User: The target is the bacterial small ribosomal subunit protein uS9.

Target sequence: MAQVQYYGTGRRKSSVARVRLVPGEGRIVVNNREISEHIPSAALIEDIKQPLTLTETAGTYDVLVNVHGGGLSGQAGAIRHGIARALLEADPEYRTTLKRAGLLTRDARMKERKKYGLKGARRAPQFSKR

Starting binder: SEMKYYLEINLNVADMFFALEIGNVSEFRYHARKVKELIESKSDIEEAEEFVKNGEFSQAKNKILLLYDYLEEMVDEALEKELEEKRNQ

Modelled complex:
Amino acid sequence: MAQVQYYGTGRRKSSVARVRLVPGEGRIVVNNREISEHIPSAALIEDIKQPLTLTETAGTYDVLVNVHGGGLSGQAGAIRHGIARALLEADPEYRTTLKRAGLLTRDARMKERKKYGLKGARRAPQFSKR
Amino acid sequence: SEMKYYLEINLNVADMFFALEIGNVSEFRYHARKVKELIESKSDIEEAEEFVKNGEFSQAKNKILLLYDYLEEMVDEALEKELEEKRNQ
Repeated sequence: MAQVQYYGTGRRKSSVARVRLVPGEGRIVVNNREISEHIPSAALIEDIKQPLTLTETAGTYDVLVNVHGGGLSGQAGAIRHGIARALLEADPEYRTTLKRAGLLTRDARMKERKKYGLKGARRAPQFSKR
Repeated sequence: SEMKYYLEINLNVADMFFALEIGNVSEFRYHARKVKELIESKSDIEEAEEFVKNGEFSQAKNKILLLYDYLEEMVDEALEKELEEKRNQ
């Protein structure tokens, strides 16, 4: 069996998160530190874990995160968003559960800012398929 | 898959942003090159590279975040398309 890895990207305000799921025992590592060292807030850690709790996968994967930008609250939201999206790469059947909980949609303020700030995307990058 | 293609691009775009957050121009260039290898129209990446060359890191980050948000949307749309196609098969 090749290495199993699932990826997701997340965004909250100016926070950007890159999430990797690997089979494991539920460790969450953020910027090469245990999550509690990076985000010393039990409330934010519970928010971050919500996608794993709802899909009953908290003991299935170790979660490896790179996150930068914004404050700790924004970073927690970005990580939560990225975990939810990585779970979708792992198994699209989680979509209904995660969508129902609102974990796959961006903040409404993000959508409004994109609408106003996307003036510079008048020439969106063209992407070629391989 | 189309979803994984857009995701691969956006993982590198995230790493471009991270490089700017820590002031590592060399790492920024590496990931910018990776993105340019995957896309046809390189103008958004080249614009960000020009901002970095001129020391305008805030403008580079803003450009990268717009691209990042667009690519997240493309990933989501591609996934929706793949699920709809699966249902029709």

Model: All structures and binding effects here are computed, and it would take experiments to confirm them.

User: What does p.Tyr5Leu + p.Tyr68Gln do to the starting binder?

Model: Predicted affinity is much lower. Binder Tyr5, in helix 1, originally rests on target Phe127 and hydrogen-bonds to the Ser128 backbone. Binder Tyr68, in helix 4, covers target Thr9, Gly10, Arg11 and Val16 and bonds to the Gly10 and Ala17 backbones. The variant has no reliable bound structure, and losing either ring could be responsible.

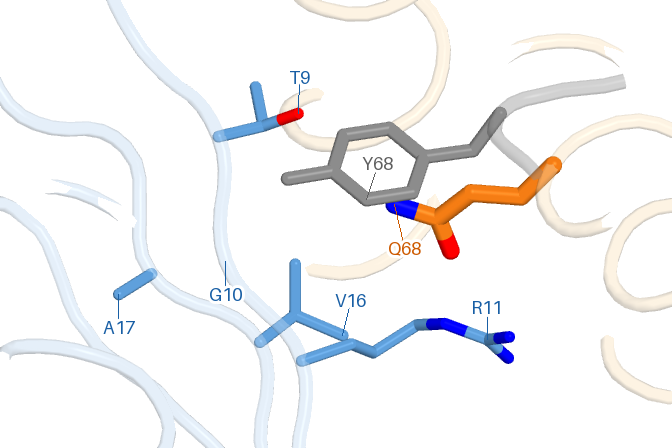
The p.Tyr68Gln edit, with the old side chain gray, the new one orange, and target Thr9, Gly10, Arg11, Val16 and Ala17 blue. Each close-up shows one of several predicted models, with close polar atoms joined by dashes; the description keeps to bonds found in a majority of the models.

User: What about p.Phe17Thr, in helix 1?

Model: The predicted effect is strongly negative. Binder Phe17 lies against target Val16, His68 and Gly69. Threonine is probably too small to cover that patch, though the variant cannot be placed with confidence.

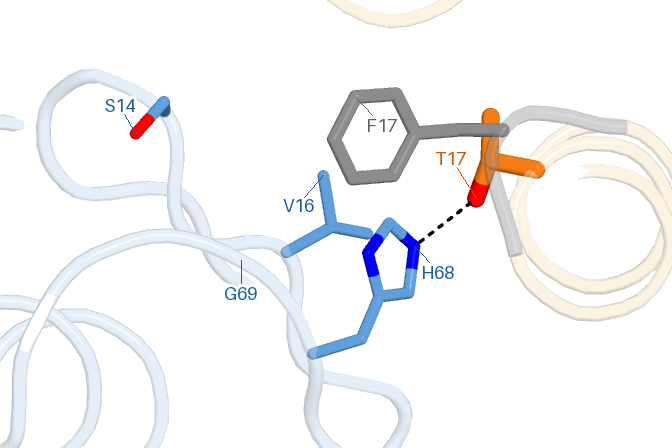
The p.Phe17Thr edit beside target Ser14, Val16, His68 and Gly69.

User: And p.Leu7Lys + p.Leu11Met, in the same helix?

Model: Predicted affinity falls sharply. Both binder leucines touch target Tyr7, and Leu11 also meets target Arg18. The pair may disrupt this nonpolar packing, but no dependable complex emerges to show how.

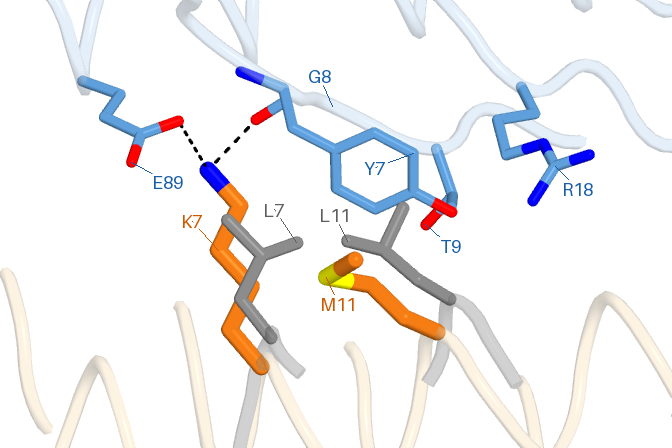
The p.Leu7Lys + p.Leu11Met edits near target Tyr7, Thr9, Arg18 and Glu89.

User: How does p.Leu11Lys + p.Phe18Gln fare?

Model: It has a large negative predicted effect, and its binding position is uncertain. Lysine would bring positive charge near target Arg18, while glutamine replaces a ring spanning target Val16 to Arg18 and Asn66 to His68. Either could suit these strands poorly.

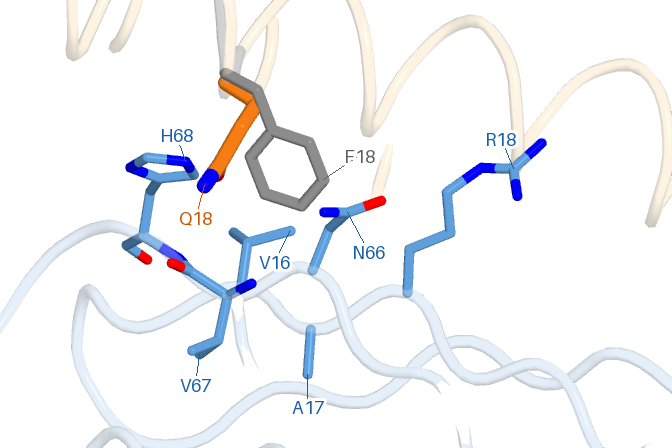
The p.Phe18Gln edit, overlaid on the earlier pose, with target Val16 to Arg18 and Asn66 to His68.

User: What happens with p.Leu7Lys + p.Asp44Trp?

Model: Predicted affinity is lower, so the start remains the working design. Binder Lys7 keeps contact with target Tyr7, bonds to its backbone and forms a salt bridge with target Glu89. In helix 3, binder Trp44 touches target Leu118 as well as Pro125, which aspartate already meets. Elsewhere, binder Leu11 loses target Tyr7, and binder Tyr68 loses its bond to target Ala17. Such losses may outweigh the gains.

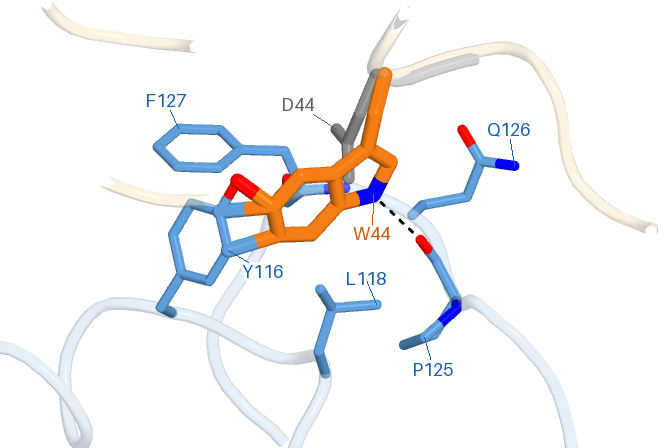
The p.Asp44Trp edit near target Leu118, Pro125 and Phe127, with the old binder overlaid on the new pose.

User: What does p.Lys86Arg do, in helix 4?

Model: The predicted effect is positive, and this becomes the working design. Binder Lys86 has no lasting target contact, whereas arginine forms a salt bridge with target Glu93. Its longer reach and broad charged tip plausibly make that pairing easier.

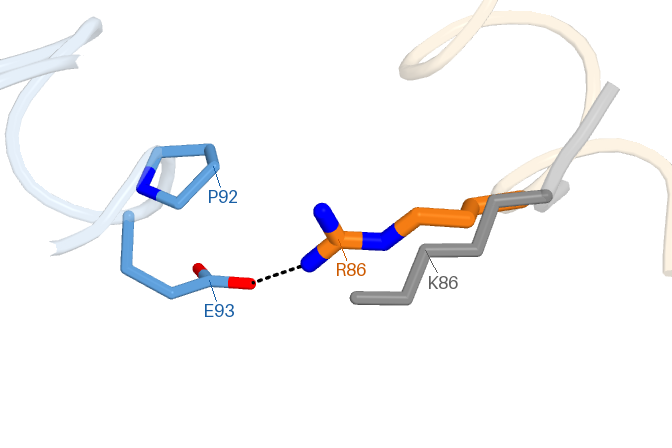
The p.Lys86Arg edit with target Pro92 and Glu93.

User: How about p.Ser41Asp + p.Leu71Tyr?

Model: Predicted affinity is higher, and both edits join the working design. In a binder loop, Ser41 touches target Gln126, while Asp41 instead meets target Gly120 and forms a salt bridge with Arg123. In helix 4, binder Leu71 rests on target Phe127, while Tyr71 only grazes target Ala121. Charge pairing with the target's basic tail is a plausible cause, but neighboring contacts also shift and neither edit is tested alone.

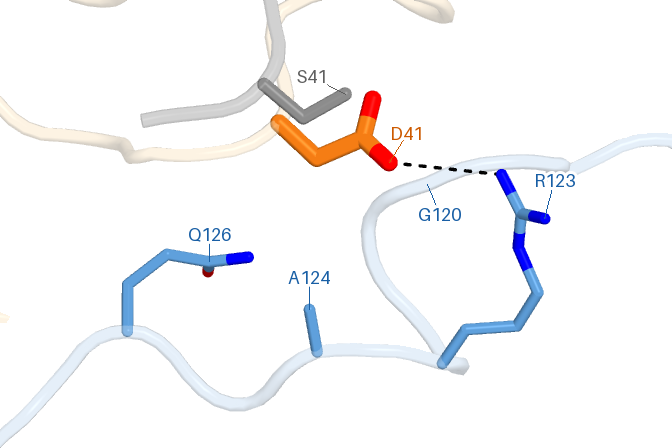
The p.Ser41Asp edit among target Gly120, Arg123, Ala124 and Gln126.

User: What if the step is p.Leu7Val?

Model: Predicted affinity is far lower, with no trustworthy bound arrangement. Binder Leu7 sits against target Tyr7. Valine is shorter and less suited to helices, so it may lose that contact or unsettle helix 1.

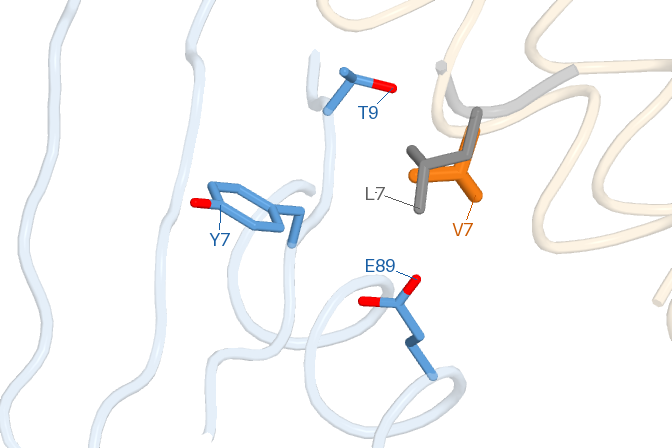
The p.Leu7Val edit near target Tyr7, Thr9 and Glu89.

User: And p.Phe17Leu + p.Glu73Asp?

Model: Together they have a strongly negative predicted effect. Binder position 17 again loses its ring. Binder Glu73, in helix 4, touches target Arg106 and pairs with Lys114, which the shorter aspartate may struggle to reach. The new contacts are uncertain, and the edits cannot be judged separately.

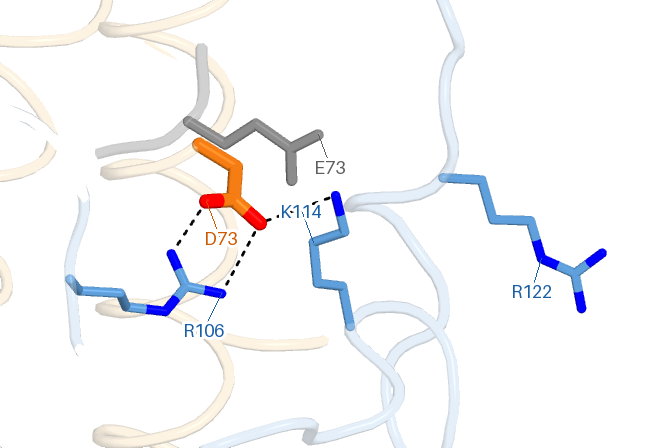
The p.Glu73Asp edit with target Arg106, Lys114 and Arg122.

User: What follows from p.Lys4Glu, early in helix 1?

Model: Much lower affinity is predicted, without a convincing complex. Binder Lys4 only brushes target Glu89, so the contact hardly explains the size of the drop. Repulsion between the two glutamates is one possibility.

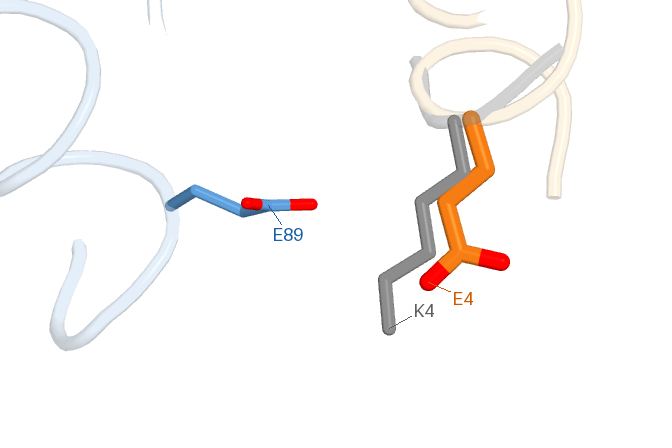
The p.Lys4Glu edit, superimposed on the earlier pose, beside target Glu89.

User: How does p.Ile39Val + p.Asp44Glu compare?

Model: The predicted effect is about neutral, and the working design stays. Binder loop residue 39 loses target Gln126. Binder Asp44 touches target Leu118 and bonds to the backbone from Lys119 to Ala121, whereas Glu44 just skims target Gly120. Binder Asp41 also loses its salt bridge. Gains elsewhere, including binder Asp69 pairing with target Arg106, may compensate.

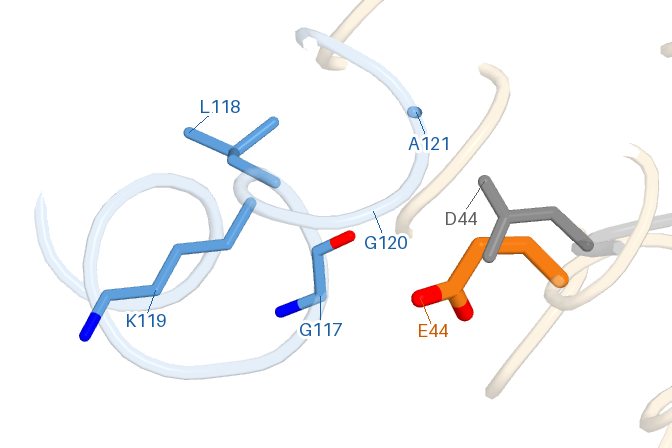
The p.Asp44Glu edit along target Gly117 to Ala121.

User: What about p.Lys63Gln + p.Leu83Val, both in helix 4?

Model: Predicted affinity drops steeply. Binder Lys63 hydrogen-bonds to the target Gly117 backbone, while glutamine finds no stable partner. Binder Leu83 rests on target Pro92, which valine scarcely reaches. Side-chain length may matter at either site or both.

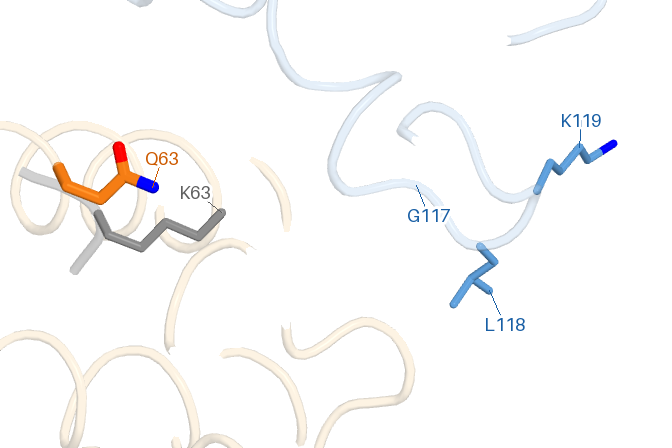
The p.Lys63Gln edit beside target Gly117, Leu118 and Lys119.

User: What does p.Glu72Tyr do, in that same helix?

Model: Its predicted effect is negative. Binder Glu72 hydrogen-bonds to target Thr9 and forms a salt bridge with Arg85. Tyrosine lies against target Thr9, Gly10, Arg85 and Arg106 and bonds to His81. The extra packing apparently cannot replace a negative charge in these basic surroundings.

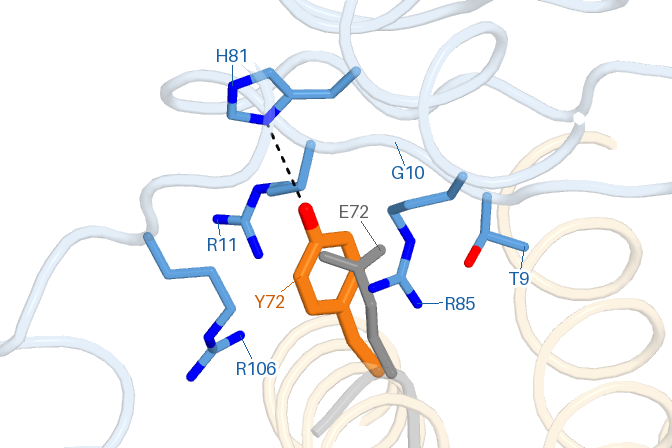
The p.Glu72Tyr edit among target Thr9, Gly10, His81, Arg85 and Arg106.

User: And next door, p.Glu73Arg?

Model: Predicted affinity is lower. Binder Glu73 gives up its salt bridge with target Lys114 and its contact with Arg106, and the arginine sits close to target Lys115. Attraction probably turns into repulsion.

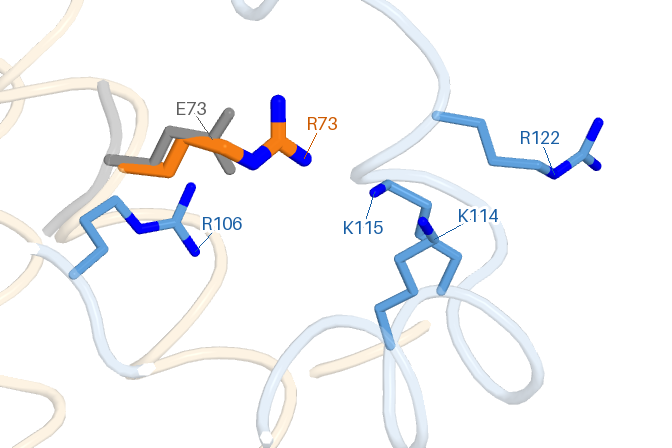
The p.Glu73Arg edit with target Arg106, Lys114, Lys115 and Arg122.

User: Farther along helix 4, what comes of p.Leu79Tyr?

Model: The predicted effect is large and negative. Binder Leu79 touches target Leu88 and Pro92, and tyrosine keeps only Leu88. Its ring may be too bulky here, though the contacts do not fully explain the drop.

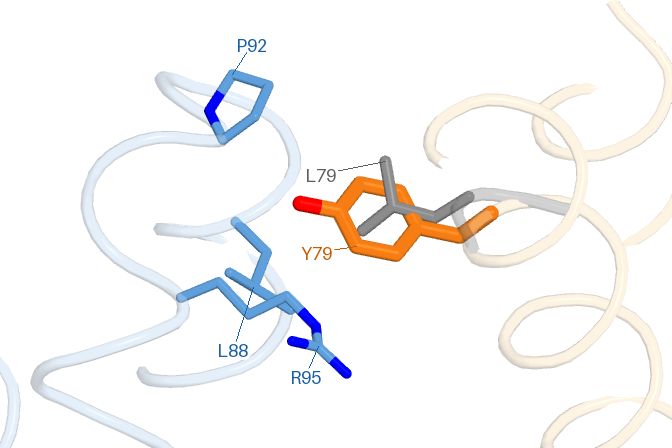
The p.Leu79Tyr edit near target Leu88, Pro92 and Arg95.

User: What about the step p.Phe18Ile + p.Leu79Thr?

Model: Predicted affinity is higher, and the working design takes both. Binder Ile18 keeps only target Asn66 and His68 from phenylalanine's broad patch. Binder Thr79 retains target Leu88 but loses Pro92, as tyrosine does, so that loss alone is unlikely to explain tyrosine's result. Meanwhile, binder Leu11, Glu21 and Ile22 gain contacts with target Thr9, Gly69 and His68, respectively. Smaller side chains may let the helices settle better, but neither edit can be credited alone.

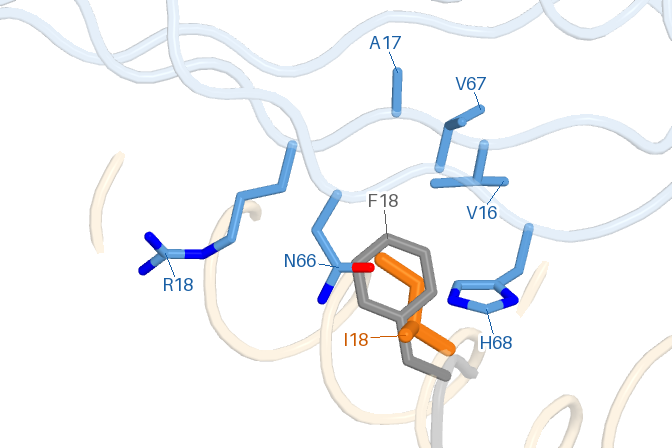
The p.Phe18Ile edit with target Val16 to Arg18 and Asn66 to His68.

User: How does p.Asp69Gln, in helix 4, turn out?

Model: Predicted affinity is much lower. Binder Asp69 forms salt bridges with target Arg11 and Arg106 and also contacts Lys114. Glutamine offers only a hydrogen bond to target Arg11, suggesting that this site needs the negative charge.

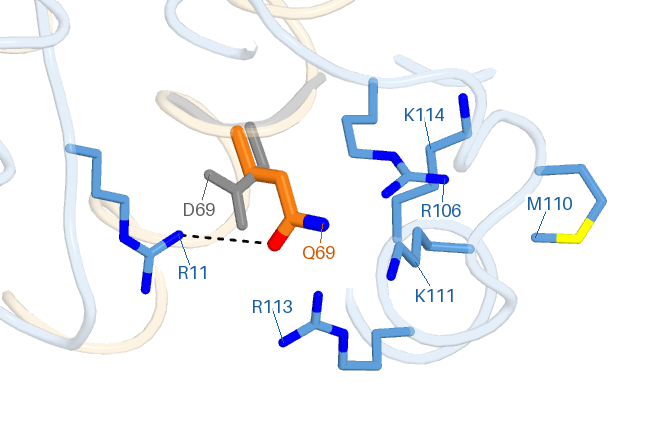
The p.Asp69Gln edit among target Arg11, Arg106, Met110 and Lys114.

User: Which design ranks best overall?

Model: The one carrying p.Phe18Ile + p.Ser41Asp + p.Leu71Tyr + p.Leu79Thr + p.Lys86Arg. Its predicted affinity is far higher than the start's, and its interface is modelled with confidence.

Its sequence: SEMKYYLEINLNVADMFIALEIGNVSEFRYHARKVKELIEDKSDIEEAEEFVKNGEFSQAKNKILLLYDYYEEMVDEATEKELEERRNQ

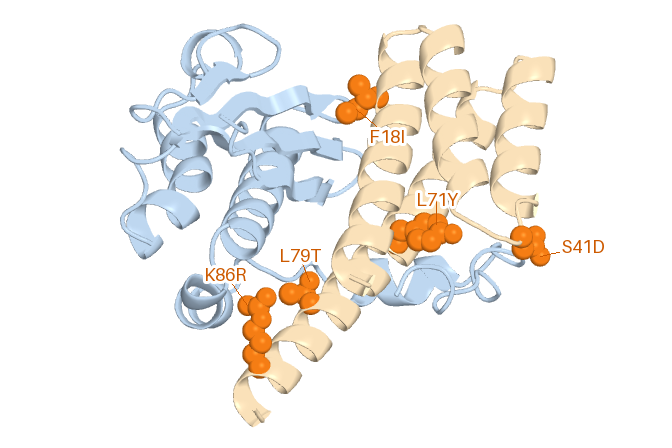
The whole final complex, with the target pale blue, the binder pale orange and side chains that differ from the start as orange spheres.

User: What does this target want from a binder?

Model: The predictions favor an acidic face on helix 4 against the target's basic surface. Single edits support binder Asp69 most strongly, then Glu72 and Glu73; together these pair with target Arg11, Arg106 and Lys114. Binder Asp41 extends the pattern to target Arg123, though its evidence comes from a paired edit. Positive charge is favored at binder Lys4, which pairs with target Glu89 in the final model. Arginine is preferred at binder position 86, although it ends up against target Pro92 without the Glu93 salt bridge.

Against the target's strands, the predictions favor leucine at binder position 7 and phenylalanine at 17. Binder Leu11 and Tyr68 also pack there, while Lys63 and Leu83 reach target Gly117 and Pro92, but these are tested only in pairs. The binder's smaller Ile18 and Thr79 are favored together.

The predictions argue against neutralizing or reversing the matched charges, shrinking binder positions 7 and 17, and putting a bulky ring at binder position 79.